Student: The target is a Lar family restriction alleviation protein from Hyphomicrobiales.

Target sequence: MLNRYHAGNCPFCRQGRLFLFRNGTTEDIYAHCEECEWGYLTPQEIEQTSGFLTLLEDFEADYATLEEISRSVWANYTLAKADDKSGNP

Starting minibinder sequence: NLEALKNSPAGKAARAKRIFVRKSDFAERKIAKLREMVKEGRIDDAQNNVDSSVIIMQKILGTKTPSKRVLKKAIAELRAILKAAKAAQ

This is the structural model for those sequences.
């Protein structure tokens, strides 16, 4: 079973969580909105609401592993697991 | 060997299938979510869903795509559902 990590709410649509994926072509780790399919290559793109629409792209992707995230620009970004529904100290 | 397993036909097919399914069902998913928001009385959220979804679908319609008929119908349906929900308030 794959663990899914997300970077909070999408700033564009404000409706979905931003799950981290690995682009199978470029190997970039990016955040992908589960609702509007907007993509963000870096935390700065989230802050600027600048990203890209993944629905216009033609690449394969998989959910990023924690190891892949730890080696990326997202390594120190605040993330949550999909199964963590409550604040656990 | 883990790298051979990741690049096997089965591993690649699982990856591609997940991403493809998400891209191919966008319009249906946004309509279903809109109906859910309306049923729950979340009209502000419903408005945001329609606004962001229409912007995204219009960007796709501005490109060469085989999905134009489906997207135009989805935009019309989203707008109709939201209009009816607001009239019932």
């Amino acid at each position: 079973m794959l663990n899914r990590y997300h970077a909070g709410n999408c700033p564009f649509c404000r409706q979905g969580r931003l799950f981290l994926f690995r682009n199978g072509t470029t190997e970039d780790i990016y955040a992908h909105c589960e609702e509007c399919e907007w993509g963000y290559l870096t935390p700065q793109e989230i802050e600027q609401t600048s990203g890209f629409l993944t629905l216009l792209e033609d690449f394969e992707a998989d959910y990023a592993t924690l190891e892949e995230i730890s080696r990326s620009v997202w390594a120190n970004y605040t993330l949550a697991k999909a199964d963590d529904k409550s604040g656990n100290p | 060997n883990l790298e051979a397993l990741k690049n096997s036909p089965a591993g690649k097919a699982a990856r591609a299938k997940r991403i493809f399914v998400r891209k191919s069902d966008f319009a249906e998913r946004k309509i279903a979510k809109l109906r859910e928001m309306v049923k729950e009385g979340r009209i502000d959220d419903a408005q945001n869903n329609v606004d962001s979804s229409v912007i995204i679908m219009q960007k796709i319609l501005g490109t060469k795509t085989p999905s134009k008929r489906v997207l135009k119908k989805a935009i019309a349906e989203l707008r109709a559902i939201l209009k009816a929900a607001k009239a019932a308030q």

All structures and binding changes here are computed predictions, not laboratory measurements. What does the binder substitution I56T do?

Tutor: The modelled interface improves greatly. On the binder's third helix, I56 lies against target F12, C36, W38 and L53. The smaller threonine keeps the L53 contact and forms a hydrogen bond to W38. Elsewhere, binder D45 gains a backbone hydrogen bond to target Q15, and binder K59 reaches target L56. A smaller side chain may let the helix settle more comfortably. This candidate becomes the parent.

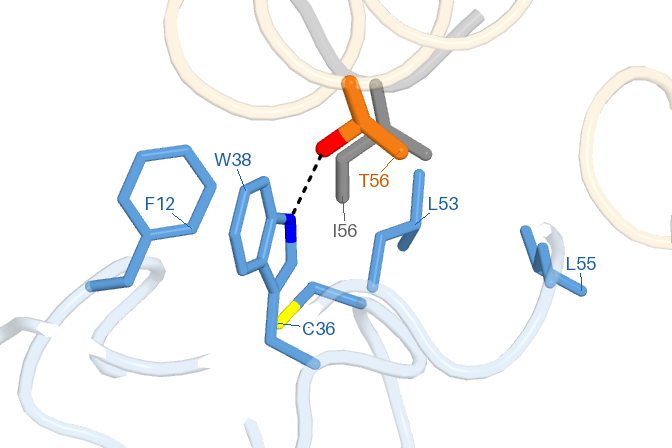
I56T, with the old side chain in gray, the new one in orange, and target F12, C36, W38, L53 and L55 in blue. Only one of the repeated predictions is pictured each time, with dashes for its possible hydrogen bonds; the text counts only contacts that most of the models share.

Student: What about K6R together with F26E?

Tutor: Predicted affinity is far lower, and the binder cannot be placed reliably. In the parent, K6 on the first helix touches target E60, while F26 on the second rests against target C36, E37 and L55. Trading that ring for a negative charge beside a glutamate is plausibly costly, though the two substitutions are not separated here.

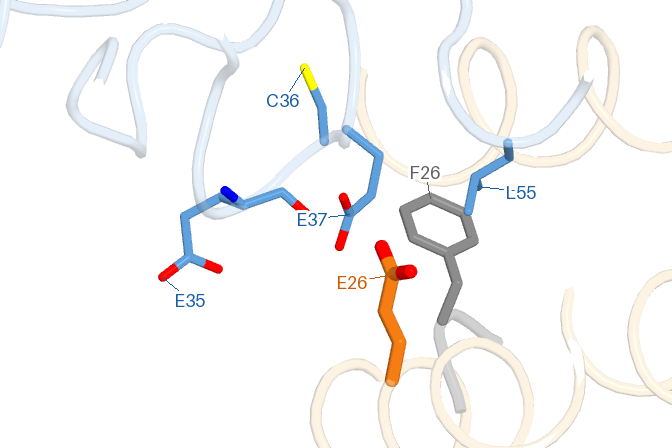
F26E laid onto the parent's pose, near target E35, C36, E37 and L55.

Student: And F26V with S52W?

Tutor: That candidate is far inferior by the score, with no dependable pose. Valine may be too short to replace the ring, and tryptophan may crowd the spot where the binder's small S52, on the third helix, meets target F12 and C13. Either could be responsible.

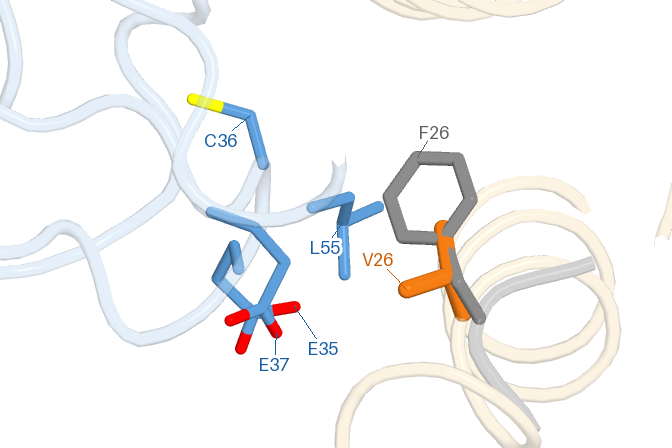
F26V beside target E35, C36, E37 and L55.

Student: How does K6N fare?

Tutor: Predicted affinity is about the same, so the parent stays. Asparagine gives up the contact with target E60, and contacts elsewhere with target D58, T54 and Q15 also disappear. Apparently this candidate can spare them.

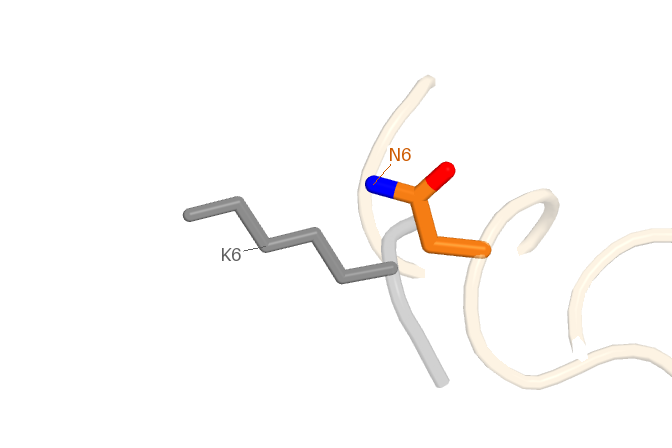
K6N, with the old binder laid onto the new pose and no target residue close enough to draw.

Student: What happens with T56Q?

Tutor: The modelled interface deteriorates sharply. No trustworthy pose remains to compare with threonine's contacts at target W38 and L53. Glutamine can also form hydrogen bonds, so polarity alone seems insufficient; its longer side chain probably does not fit.

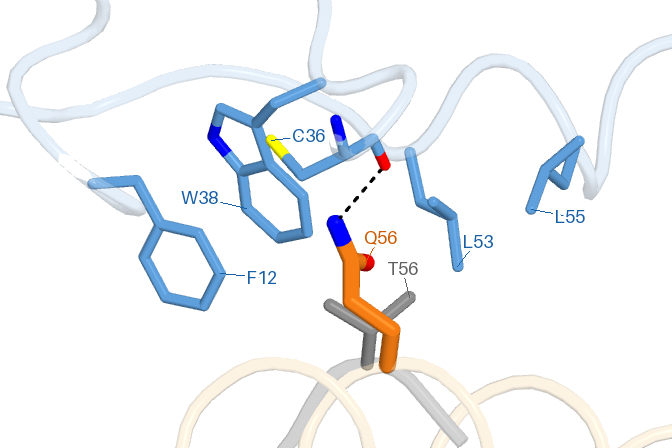
T56Q among target F12, C36, W38, L53 and L55.

Student: And F26A by itself?

Tutor: It is expected to be a much weaker binder, and its placement is uncertain. Alanine removes the ring that covers target C36, E37 and L55 without adding a charge. This isolates binder F26 and suggests that its broad nonpolar surface anchors the interface.

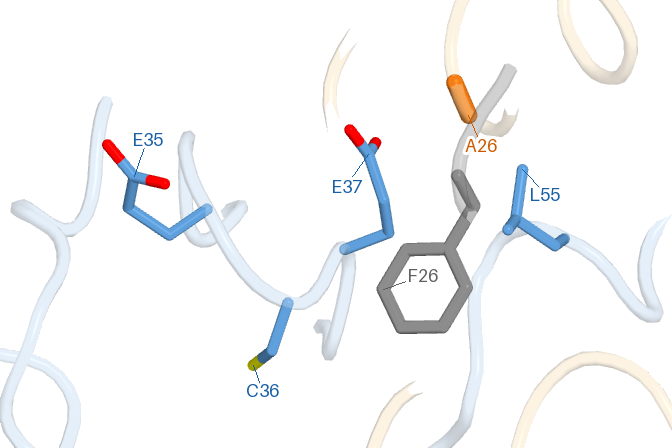
F26A facing target E35, C36, E37 and L55.

Student: What do R15A and I60E do together?

Tutor: The pair is computed to be strongly unfavorable, leaving no convincing pose. In the parent, R15 on the second helix lies along target D58, F59 and E60, hydrogen bonding to the D58 backbone. Binder I60, on the third helix, nestles against target L53, L55 and L56. Losing arginine's reach could hurt, as could putting a charge among leucines.

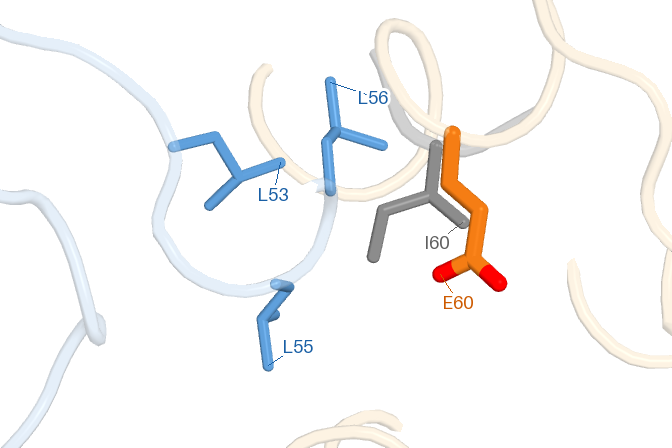
I60E next to target L53, L55 and L56.

Student: How about R29M?

Tutor: It is roughly level by the score and is not kept. On the second helix, R29 forms salt bridges with target E35 and E37 and a hydrogen bond to the E35 backbone. Methionine makes no lasting contact. The pose shifts, losing contacts with target D58 and T54 but bringing binder F20 against target F59, which may compensate.

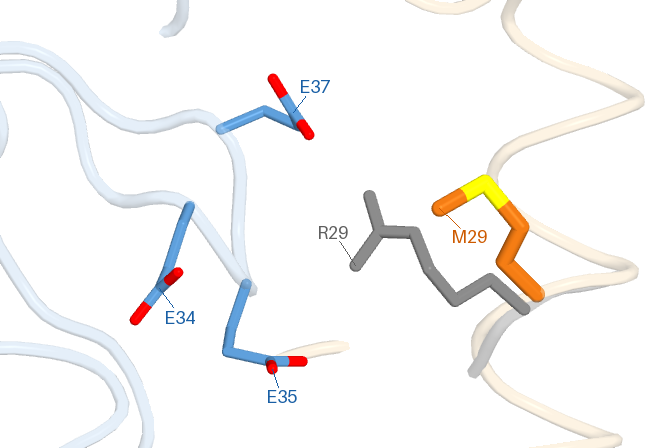
R29M near target E34, E35 and E37.

Student: What does K59Q change?

Tutor: Predicted affinity is lower. From the third helix, K59 stretches across target W38, L53 and L56, whereas glutamine keeps only W38. Binder R15 also stops resting against target D58. Lysine's long hydrocarbon stem probably serves as a nonpolar surface here.

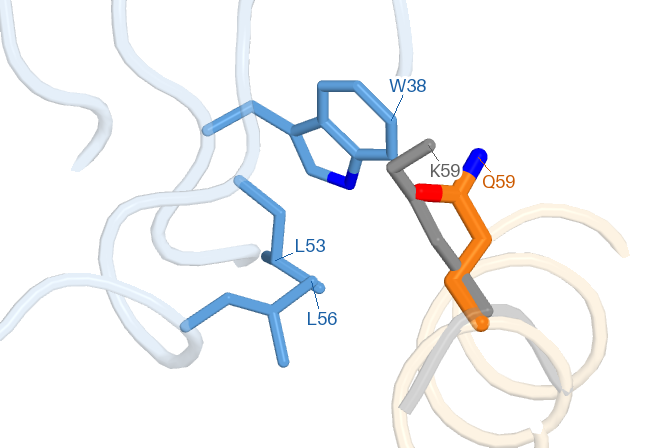
K59Q with target W38, L53 and L56.

Student: And K33L?

Tutor: The modelled interface deteriorates. This second-helix position loses its salt bridge to target E35. Leucine touches target Q15 instead, as does binder M37, while binder D45 loses its hydrogen bond there. The new contacts seem a poor exchange for the charge pairing.

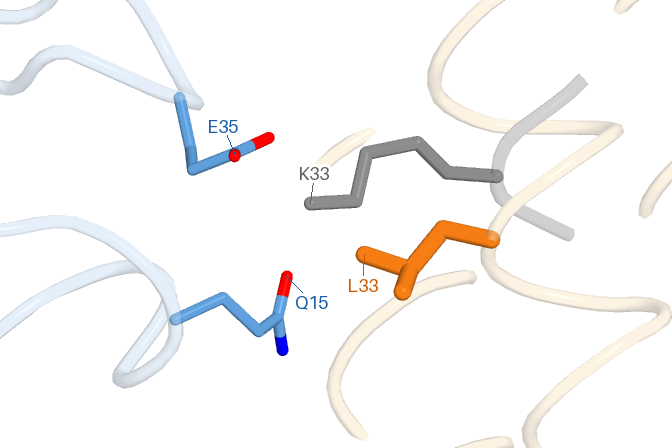
K33L alongside target Q15 and E35.

Student: Suppose K23A is combined with R29M?

Tutor: The candidate is expected to be a far weaker binder. K23, on the second helix, only grazes target L55, and alanine loses even that. Binder M29 merely brushes target E35, without arginine's salt bridges. Since R29M alone is neutral, K23A or the combination is implicated, though so slight a lysine contact hardly explains the size of the drop.

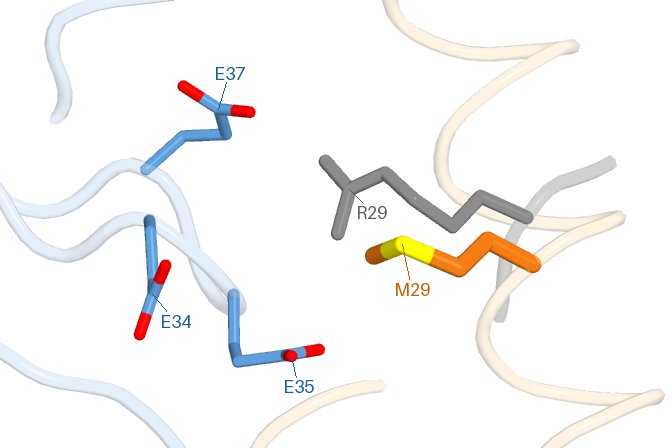
R29M in this paired candidate, with target E34, E35 and E37.

Student: What about I19M with T56V?

Tutor: Predicted affinity is essentially unchanged, and the parent stays. Methionine keeps I19's contacts from the second helix to target E57 and D58. Valine still touches target L53 but cannot hydrogen bond to W38. Unless methionine masks a loss, compact size at binder position 56 seems to matter more than that bond.

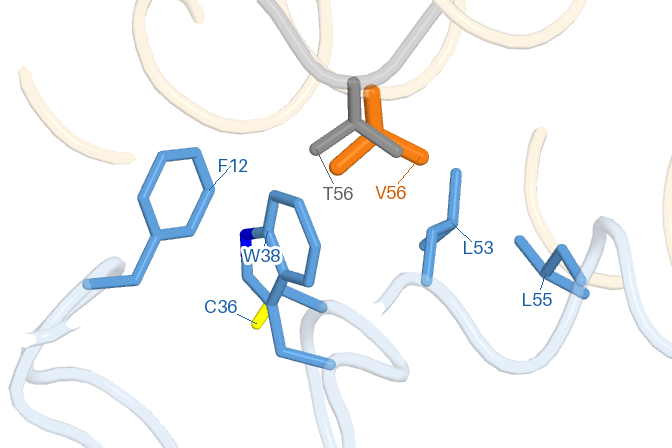
T56V amid target F12, C36, W38, L53 and L55.

Student: How does N48L compare?

Tutor: It is superior by the score and becomes the parent, retaining I56T. On the third helix, N48 hydrogen bonds to the backbone of target C13; leucine instead leans against target Q15. Nonpolar contact may be worth more here, because a polar group must shed water to form its bond.

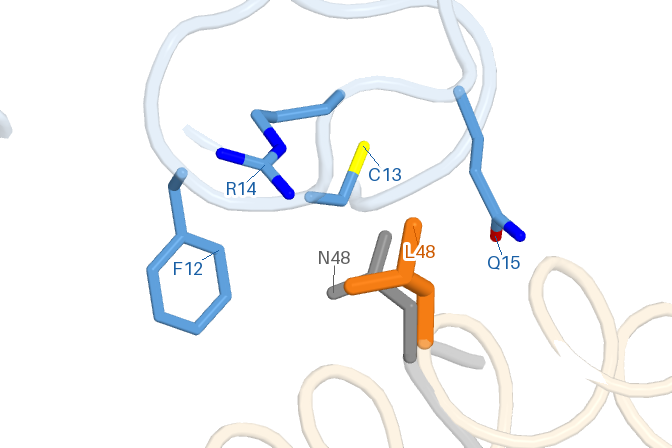
N48L near target F12, C13, R14 and Q15.

Student: What does T63K do to this parent?

Tutor: It is computed to be unfavorable. Both residues touch target L56 from a binder loop, but with lysine there, binder K59 loses target L53 and L56, and binder R15 no longer lies against target D58. The longer, charged side chain may disturb its neighbors.

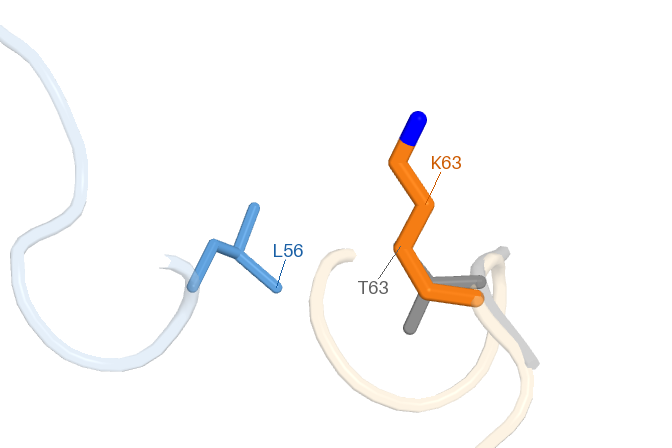
T63K beside target L56.

Student: And D45E with T56I?

Tutor: Predicted affinity is lower. On the third helix, E45 preserves D45's backbone hydrogen bond to target Q15. Isoleucine regains its contacts with target F12 and C36, but the hydrogen bond to target W38 goes, and binder K59 loses target L53 and L56. Given the isolated I56T result, its reversal is the likelier cause.

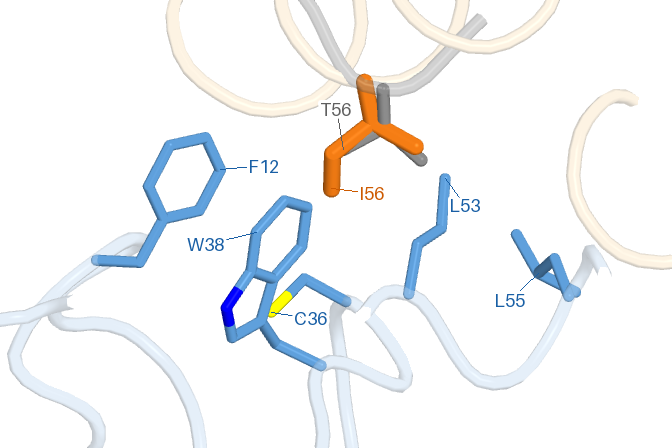
T56I against target F12, C36, W38, L53 and L55.

Student: What happens with K30N?

Tutor: The modelled interface deteriorates severely. From the second helix, K30 holds target E35 through both a salt bridge and a hydrogen bond to its backbone. The shorter, neutral asparagine scarcely reaches it, and binder R29 loses its own bridge to that glutamate. Both length and charge probably matter.

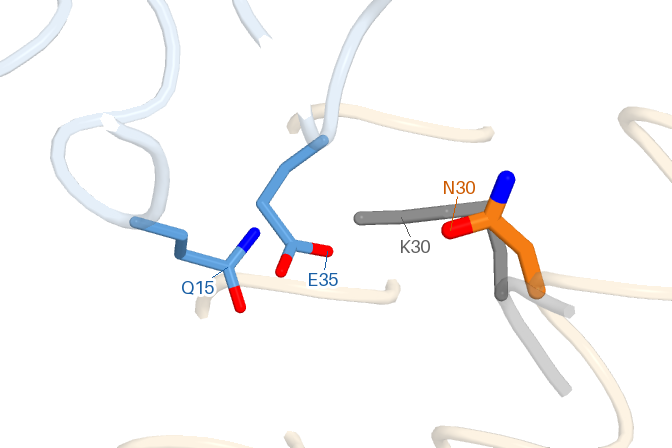
K30N with target Q15 and E35.

Student: How about K23H with M37Y?

Tutor: Predicted affinity is higher, and this becomes the parent. Both sit on the second helix. Histidine keeps lysine's contact with target L55 and adds a hydrogen bond to its backbone, while tyrosine lies against target Q15, which methionine only skims. Binder R22 also gains a hydrogen bond to the backbone of target E57. Either substitution, or both, could supply the gain.

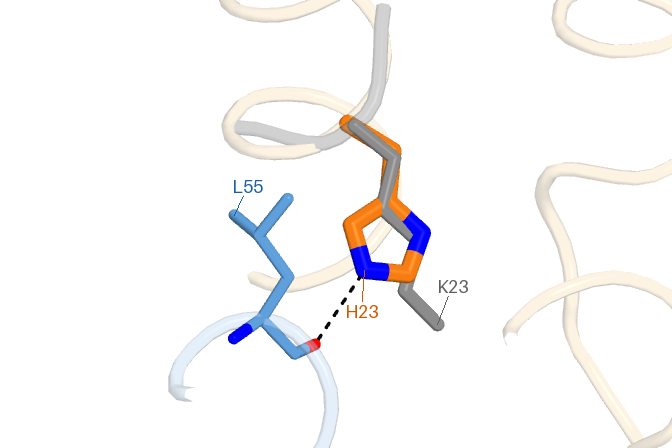
K23H next to target L55.

Student: What does Y37F do?

Tutor: The modelled interface holds steady, and tyrosine is retained. Phenylalanine meets target Q15 as tyrosine does, suggesting that the hydroxyl contributes little.

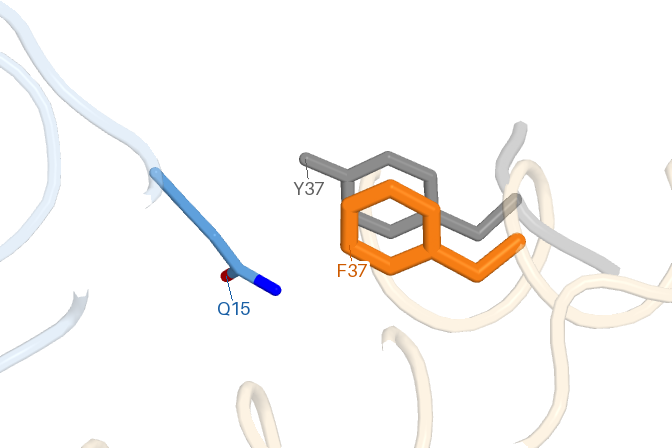
Y37F beside target Q15.

Student: And A16K?

Tutor: It is computed to be neutral and is not carried forward. Neither side chain at this second-helix position makes a persistent target contact, so the added charge apparently finds no partner.

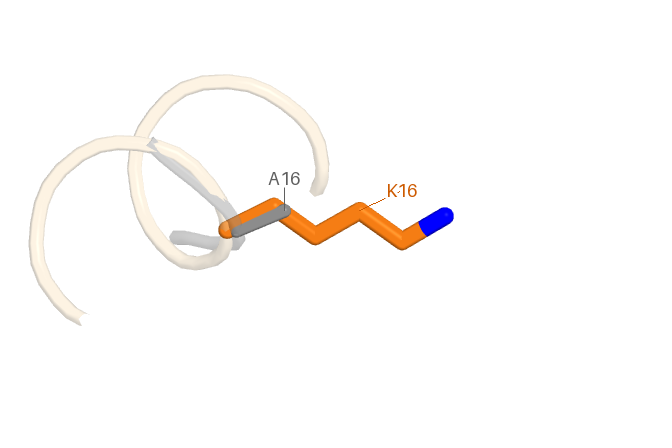
A16K, with no target residue near enough to draw.

Student: Which candidate is best overall?

Tutor: The one carrying K23H, M37Y, N48L and I56T. Its interface is confidently modelled, and it is expected to be a much stronger binder than the starting design.

Its sequence is: NLEALKNSPAGKAARAKRIFVRHSDFAERKIAKLREYVKEGRIDDAQLNVDSSVITMQKILGTKTPSKRVLKKAIAELRAILKAAKAAQ

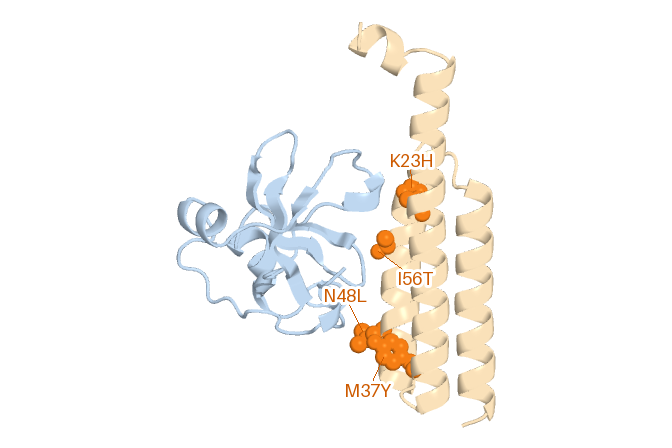
The whole final complex, with the target pale blue, the binder pale orange and side chains that differ from the start as orange spheres.

Student: So what does this target want from a binder?

Tutor: The predictions favor nonpolar contact around target W38, L53, L55 and L56, supplied by the binder's aromatic F26, aliphatic I60 and long K59. Binder position 56 suits a compact residue, threonine or perhaps valine, over isoleucine or glutamine.

They also favor long, positive side chains facing target E35, especially binder K30 and also K33, while R29 is more replaceable. Leucine is preferred at binder position 48, although its contact with target Q15 is not evident in the final model. Binder H23 and a ring at position 37 are supported as a pair.

The predictions argue against shrinking F26, neutralizing K30 or K33, or putting lysine at binder position 63. Bulk at 52, charge at 60 and alanine at 15 or 23 also look risky, though that evidence comes only from paired substitutions.